# A minibinder for a Mycobacteriales TetR/AcrR family transcriptional regulator

Target sequence: MSPAGSGDAGAAAKGDGSPTVGPERHRNAVQQAAARLFSEKGFTATGVREIAGEAGVDPALVIRYFGSKEKLFLRTMTMSVDFADLMGGPLDGLGERAVAFVLDRTRGLVVNGPDATRSYSAGVFAALLRASDRPTVRAHLAESVEEMFVGLVAGRLSGADADLRARLMAAQLTGLMTAMHVVEDPGLTDASDADIVRYYGRSIQQLIEG

Starting binder sequence: SKEKEEIAKLAKKLKKKLQKKLDNDDSDDLEGFQEAFMAHIYLEILLSLDPETYTDYMIKRVKKIAKKYG

This is the structural model for those sequences.
Amino acid sequence: MSPAGSGDAGAAAKGDGSPTVGPERHRNAVQQAAARLFSEKGFTATGVREIAGEAGVDPALVIRYFGSKEKLFLRTMTMSVDFADLMGGPLDGLGERAVAFVLDRTRGLVVNGPDATRSYSAGVFAALLRASDRPTVRAHLAESVEEMFVGLVAGRLSGADADLRARLMAAQLTGLMTAMHVVEDPGLTDASDADIVRYYGRSIQQLIEG
Amino acid sequence: SKEKEEIAKLAKKLKKKLQKKLDNDDSDDLEGFQEAFMAHIYLEILLSLDPETYTDYMIKRVKKIAKKYG
């Protein structure tokens, strides 16, 4: 029964009667495998056959479900809603909270499932940036930054040059994300997170306050 | 406010429409796919927020999405 009859995908069909059985289970497994592999290795180093192997599906199904490796990459390398909850929250103290959030390496990646949770992953930003020589990925990254940082903050700032200040805040945050998660500057990655939050969070807070 | 609640209702309708478009996508138009997918993600984010917190920027963005995909 369990060892013989359900080795490929059958466990969930047995468990709950949910519409998540069969093809939906396979699509979710592919998305989860892709999200993990892309966030760890990036677009170029991740192959369709590799994604399929981890998901337990035929490689042809990956393309049938998602159209292309590029579309699958875009679907899975997206910023989470809980980052949007942070940026849409109170402006008081937001600079330090935003820096603490982007430094938090313990966040898992859960994307596009029936039980999808909201999470940010440093690997998502890194994967997007590393693949941004591709025009559609660059557009995706640019729009993600615009909507997540500028779009959630600029309309709430008071004082002069609110749009510019929000854009400078976004530039500073993405600069830190680049230094920490793409460049991996040892001087920063070995430093105390609390010290980075104190110094850099205050700098960003000044842009918020004007 | 009444406008913000109407925008939330519009965003929910648009998100559902865009989800169907993305689920049925069989084109080779990667740029069109990316634009539709980002619009869908933006609506998901907006719907996670309290409508009373919507700014004019957010309302304008939803109306722009509606103009293109509505």
């Amino acid at each position: 029964m369990s060892p013989a009859g359900s080795g490929d995908a059958g466990a969930a069909a047995k468990g709950d009667g949910s519409p998540t059985v069969g093809p939906e289970r396979h699509r979710n497994a592919v998305q989860q495998a892709a999200a993990r592999l892309f966030s760890e290795k990036g677009f170029t180093a991740t192959g369709v056959r590799e994604i399929a192997g981890e998901a337990g599906v035929d490689p042809a199904l990956v393309i049938r479900y998602f159209g292309s490796k590029e579309k699958l990459f875009l679907r899975t390398m997206t910023m989470s809603v809980d980052f949007a909850d942070l940026m849409g929250g109170p402006l008081d103290g937001l600079g330090e909270r935003a820096v603490a959030f982007v430094l938090d390496r313990t966040r898992g990646l859960v994307v596009n499932g029936p039980d999808a949770t909201r999470s940010y992953s440093a690997g998502v930003f890194a994967a997007l940036l590393r693949a941004s020589d591709r025009p559609t990925v660059r557009a995706h990254l640019a729009e993600s930054v615009e909507e997540m940082f500028v779009g959630l903050v600029a309309g709430r700032l008071s004082g002069a040059d609110a749009d510019l200040r929000a854009r400078l805040m976004a530039a500073q945050l993405t600069g830190l994300m680049t230094a920490m998660h793409v460049v991996e500057d040892p001087g920063l990655t070995d430093a105390s997170d609390a010290d980075i939050v104190r110094y850099y969070g205050r700098s960003i807070q000044q842009l918020i306050e004007g | 406010s009444k406008e913000k609640e109407e925008i939330a209702k519009l965003a929910k309708k648009l998100k559902k429409k865009l989800q169907k478009k993305l689920d049925n996508d069989d084109s080779d138009d990667l740029e069109g796919f990316q634009e539709a997918f980002m619009a869908h993600i933006y609506l998901e984010i907006l719907l996670s927020l309290d409508p009373e917190t919507y700014t004019d920027y957010m309302i304008k963005r939803v109306k722009k999405i509606a103009k293109k995909y509505g």

All structures and binding effects described here are predicted by computation, not measured in the laboratory.

## The start of the binder's helix 2

In round 1, the binder carrying Phe33Gly is predicted to bind far more weakly than the starting design. Phe33 lies against target Lys71, Leu74 and Arg75, and with glycine there the binder has no reliable modelled position. Removing the ring probably strips away nonpolar contact, and glycine may also loosen the helix.

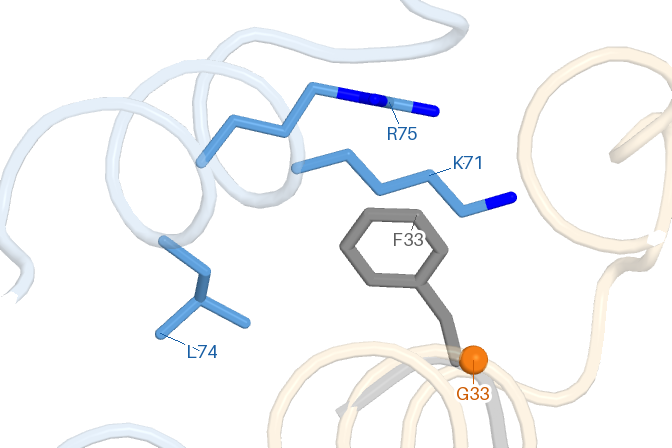
Phe33Gly, laid onto the earlier design's pose, by target Lys71, Leu74 and Arg75, with the old side chain gray, the new one orange and target residues blue. These views use one predicted model apiece and draw its polar contacts as dashes; the description keeps to bonds found in a majority of the models.

Once Gln34Arg + Ile45Val is introduced in round 2, predicted binding tightens, and this becomes the best design so far. Arg34 keeps the glutamine's packing against target Leu74, Thr136 and His140, adds Ala139, and trades hydrogen bonds to His140 and Glu143 for a salt bridge with Glu143. Farther along the helix, Val45 keeps target Ala84 and Met148 and adds Leu152. Either mutation could be responsible.

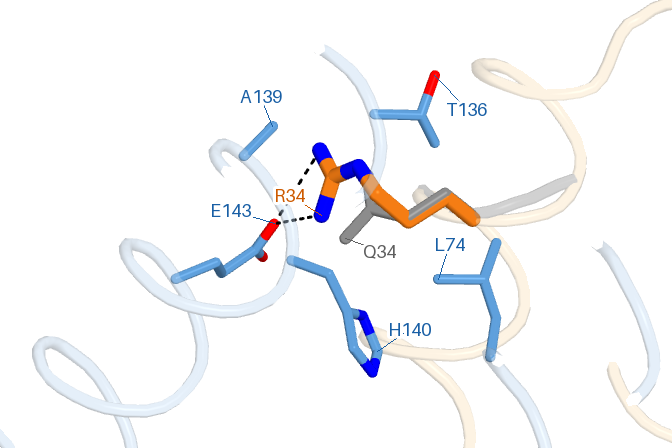
Gln34Arg with target Leu74, Thr136, Ala139, His140 and Glu143.

Against the best design so far, round 3's Arg34Glu is predicted to leave a far poorer binder. No dependable bound arrangement emerges, plausibly because a negative charge now faces target Glu143.

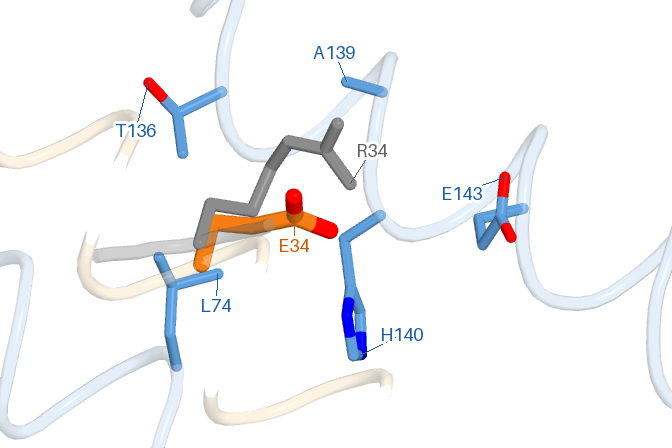
Arg34Glu with target Leu74, Thr136, Ala139, His140 and Glu143.

Round 4, Arg34Leu + Ile41Asn, gives what is probably a much worse binder. Leu34 touches the same target residues as arginine except Glu143, with which it cannot pair. Asn41 only grazes target Thr78, where isoleucine packed. The lost salt bridge is a likely cost, though this round cannot separate the mutations.

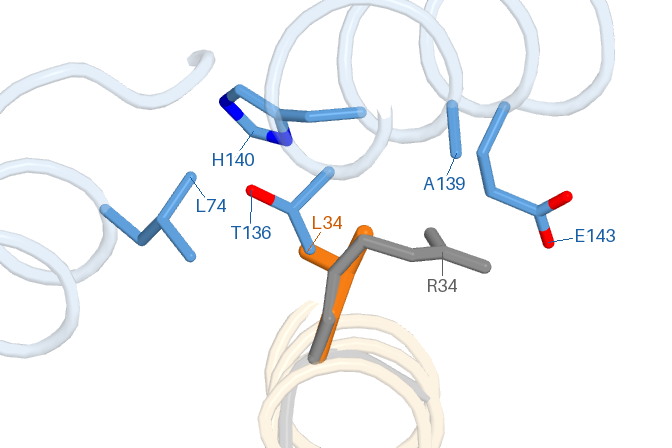
Arg34Leu with target Leu74, Thr136, Ala139, His140 and Glu143.

When Leu30Tyr is introduced in round 5, predicted binding declines steeply. Leu30 fits among target Glu70, Leu74 and Thr136, whereas tyrosine rests only on Lys71. Binder Arg34 and Ile41 also lose packing, suggesting that the ring is too bulky and shifts the helix.

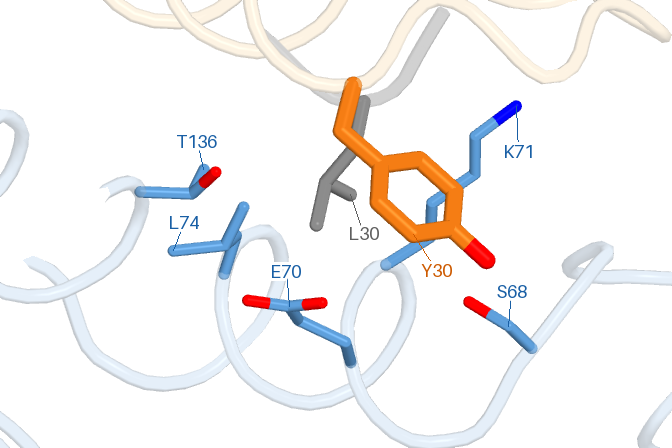
Leu30Tyr with target Glu70, Lys71, Leu74 and Thr136.

## The rest of helix 2 and the following loop

Applied in round 6, Phe37Val + Tyr42Phe is about neutral for predicted binding and is not kept. Valine gives up target Leu74 and Thr78, keeps Arg75 and meets His140, while Phe42 largely withdraws from target Glu147. A new salt bridge from binder Asp23 to target Arg75 may offset these losses.

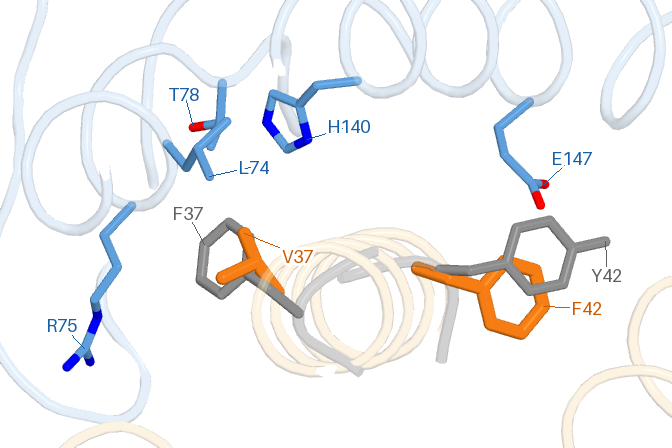
Phe37Val + Tyr42Phe with target Leu74, Arg75, Thr78, His140 and Glu147.

Carrying Phe37Val + Leu49Phe, the round 7 binder improves in predicted binding and becomes the best design so far. In the loop, Leu49 only brushed the target, but phenylalanine lies against Asp85, Gly88 and Leu152. Val37 stays on target Arg75, and binder Asp23 again pairs with that arginine, now also touching target Arg27. Round 6 hints that the new ring matters, but neither mutation is tested alone.

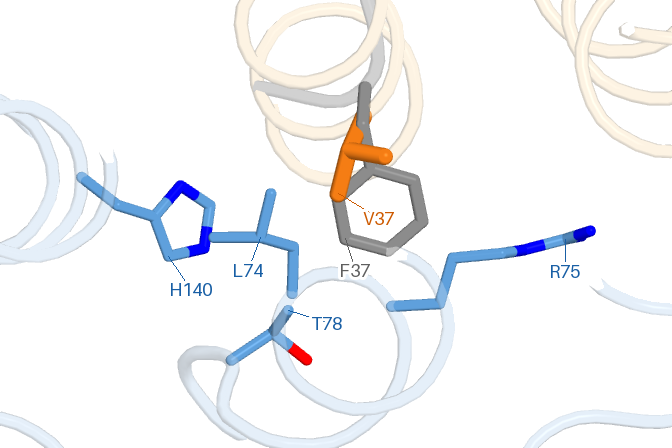
Phe37Val with target Leu74, Arg75, Thr78 and His140.

## Around target His140 and Arg75

Once Arg34Ser is introduced in round 8, the binder is predicted to be weaker. Serine hydrogen-bonds to target His140 but is too short to reproduce arginine's packing or reach Glu143.

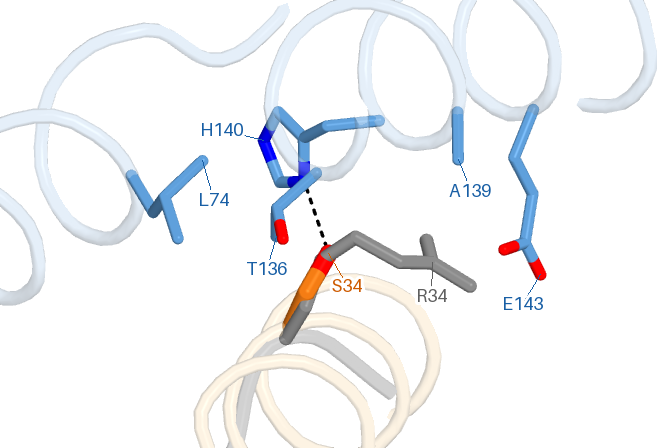
Arg34Ser with target Leu74, Thr136, Ala139, His140 and Glu143.

Against the best design so far, round 9's Leu22Ser + Phe33Leu is predicted to leave a much poorer binder. Locally, little explains this: Ser22, in helix 1, hydrogen-bonds to target Arg75, and Leu33 still meets Lys71 and Arg75. The cost may lie nearby, where binder Asp23 and Asp25 lose their salt bridges to those residues.

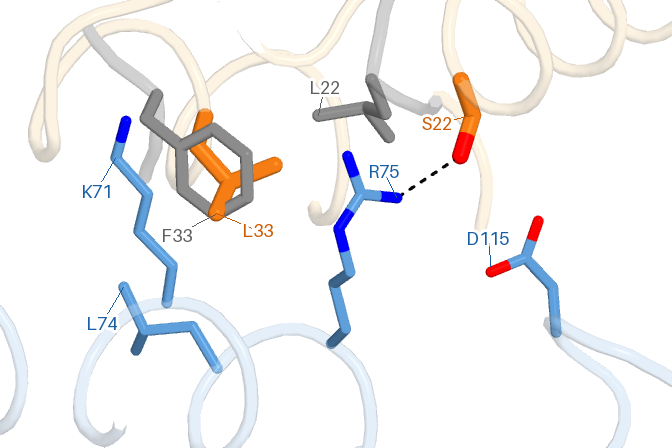
Leu22Ser + Phe33Leu with target Lys71, Leu74 and Arg75.

## Along helices 2 and 3

Round 10, Ile41Phe + Phe49Gln, is probably a neutral change and is not carried forward. Phe41 extends beyond target Thr78 to Met79 and Met148, while Gln49 replaces the ring's packing with a hydrogen bond to target Asp85. A gain and a loss may be cancelling.

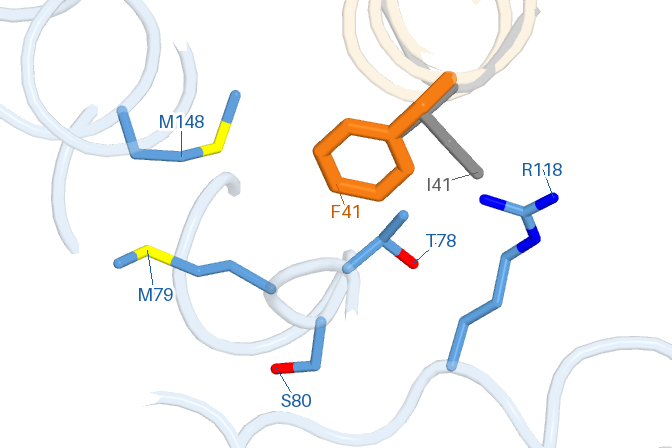
Ile41Phe with target Thr78, Met79 and Met148.

When Val37Lys + Tyr57Ile is introduced in round 11, predicted binding falls sharply. Lys37 adds contact with target Thr78 but puts a positive charge beside Arg75. In helix 3, Ile57 loses tyrosine's hydrogen bond to target Glu147 and most of its contact with Gly151. Either could hurt.

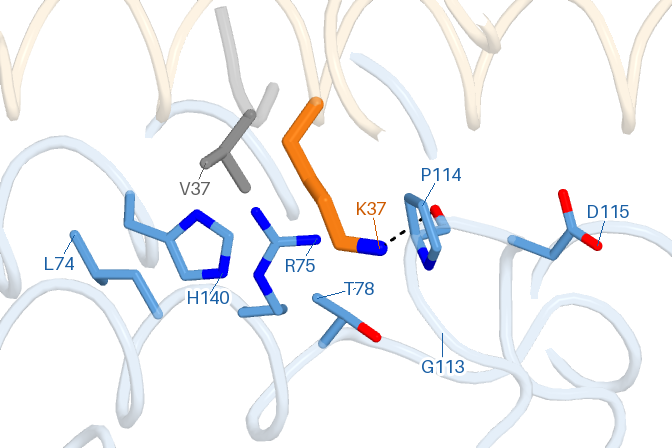
Val37Lys with target Leu74, Arg75, Thr78 and His140.

Applied in round 12, Glu31Gln + Tyr42Lys leaves predicted binding about level and is set aside. Binder position 31 remains peripheral. Lys42 forms salt bridges with target Glu143 and Glu147, but binder Arg61 loses its own to Glu143, so the lysine may largely be taking over an existing partner.

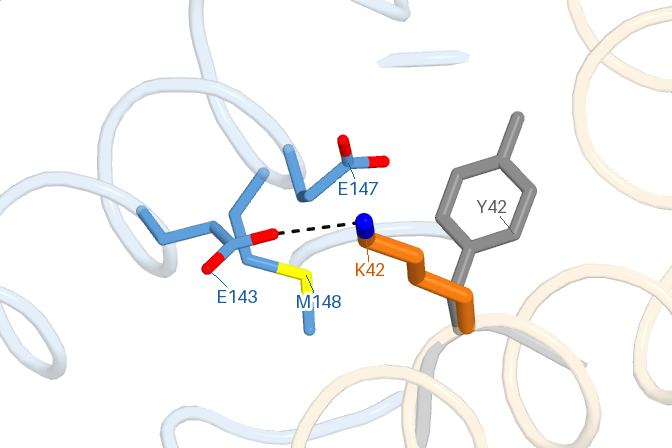
Tyr42Lys with target Glu143, Glu147 and Met148.

Carrying Phe33Leu + Phe49Leu, the round 13 binder is severely impaired in predicted binding. Leu33 keeps target Lys71 but loses Arg75, and Leu49 only skims the surface its ring covered. As in round 9, binder Asp23 lets go of target Arg27 and Arg75, which suggests that Phe33 helps hold that region in place.

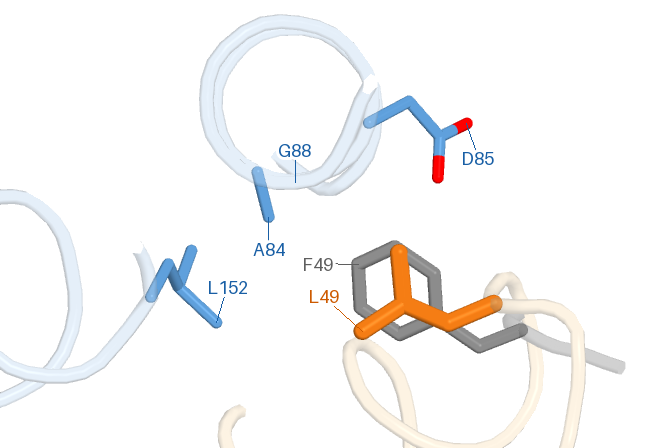
Phe49Leu with target Ala84, Asp85, Gly88 and Leu152.

Once Tyr57Glu is introduced in round 14, predicted binding is neither clearly tighter nor weaker, and the best design so far stands. Glutamate makes no lasting target contact, so tyrosine's hold on Glu147 and Gly151 seems dispensable. That points toward Lys37 as the problem in round 11, although Ile57 is never tested alone.

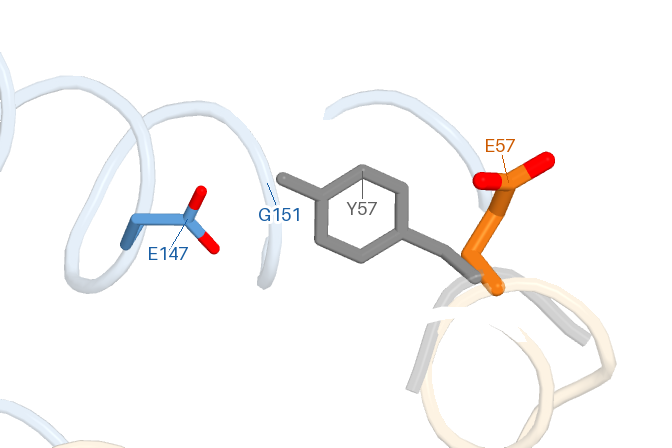
Tyr57Glu with target Glu147 and Gly151.

## Helix 2 from target Thr136 to Met79

Against the best design so far, round 15's Glu31Ser + Arg34Lys is predicted to leave a poorer binder. Ser31 gives up contacts that were already faint. Lys34 preserves the salt bridge with target Glu143 but no longer touches Leu74, so charge alone may not replace arginine, though the serine could contribute to the loss.

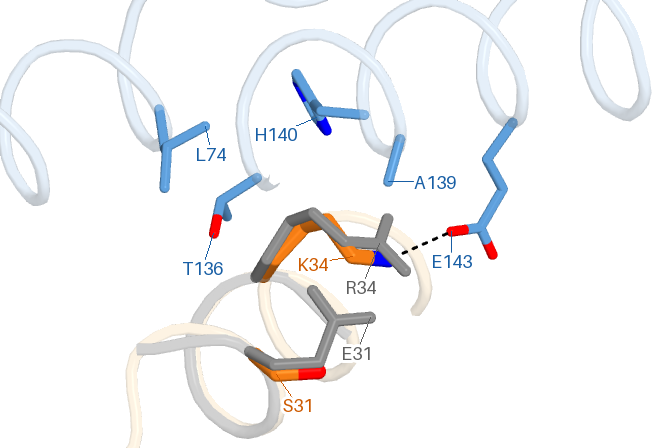
Glu31Ser + Arg34Lys with target Leu74, Thr136, Ala139, His140 and Glu143.

Round 16, Ile41Asn, probably gives a better binder, and the mutation is kept. Asparagine retains contact with target Thr78 and adds a hydrogen bond to the backbone of Met79, a loop residue; isoleucine's side chain cannot do this. In round 4 the same mutation made no such bond, but that binder lacked Arg34 and still had Phe37 and Leu49, so context seems to matter.

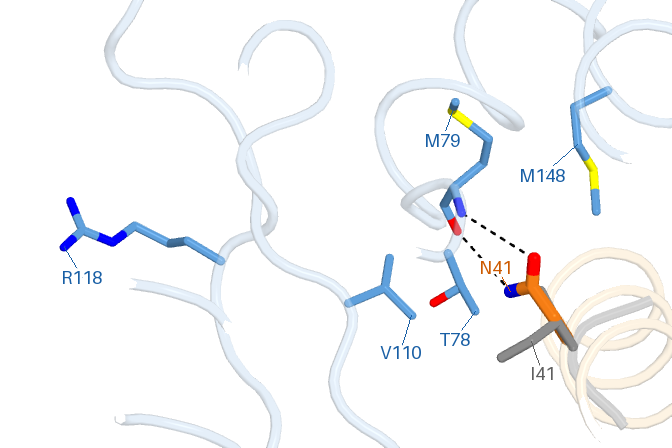
Ile41Asn with target Thr78, Met79 and Met148.

## The complex as a whole

The best design overall comes from round 16 and carries Gln34Arg + Phe37Val + Ile41Asn + Ile45Val + Leu49Phe. It is predicted to bind far better than the starting design, with a confidently modelled interface.

Final binder sequence: SKEKEEIAKLAKKLKKKLQKKLDNDDSDDLEGFREAVMAHNYLEVLLSFDPETYTDYMIKRVKKIAKKYG

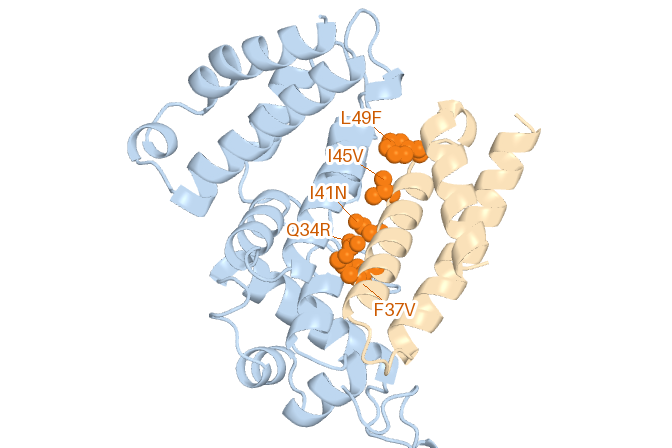
The final complex, with the target pale blue, the binder pale orange and side chains that differ from the start as orange spheres.

## What this target wants

The predictions favor an interface carried by the binder's helix 2: a compact nonpolar leucine at 30 beside target Leu74, phenylalanine at 33 against target Lys71, and arginine at 34, which both packs and pairs with target Glu143. At 41 they favor asparagine, reaching the target's Met79 backbone. Valines at 37 and 45 and an aromatic ring at 49, over target Gly88 and Leu152, belong to the favored design, though each arrives with another mutation. Binder Asp23 and Asp25 complement target Arg75 and Lys71.

The predictions disfavor tyrosine at binder position 30, smaller residues at 33, an acidic or short side chain at 34, and probably a positive charge at 37. Positions 31, 42 and 57 appear more tolerant, and extra salt bridges from 42 bring no evident predicted gain.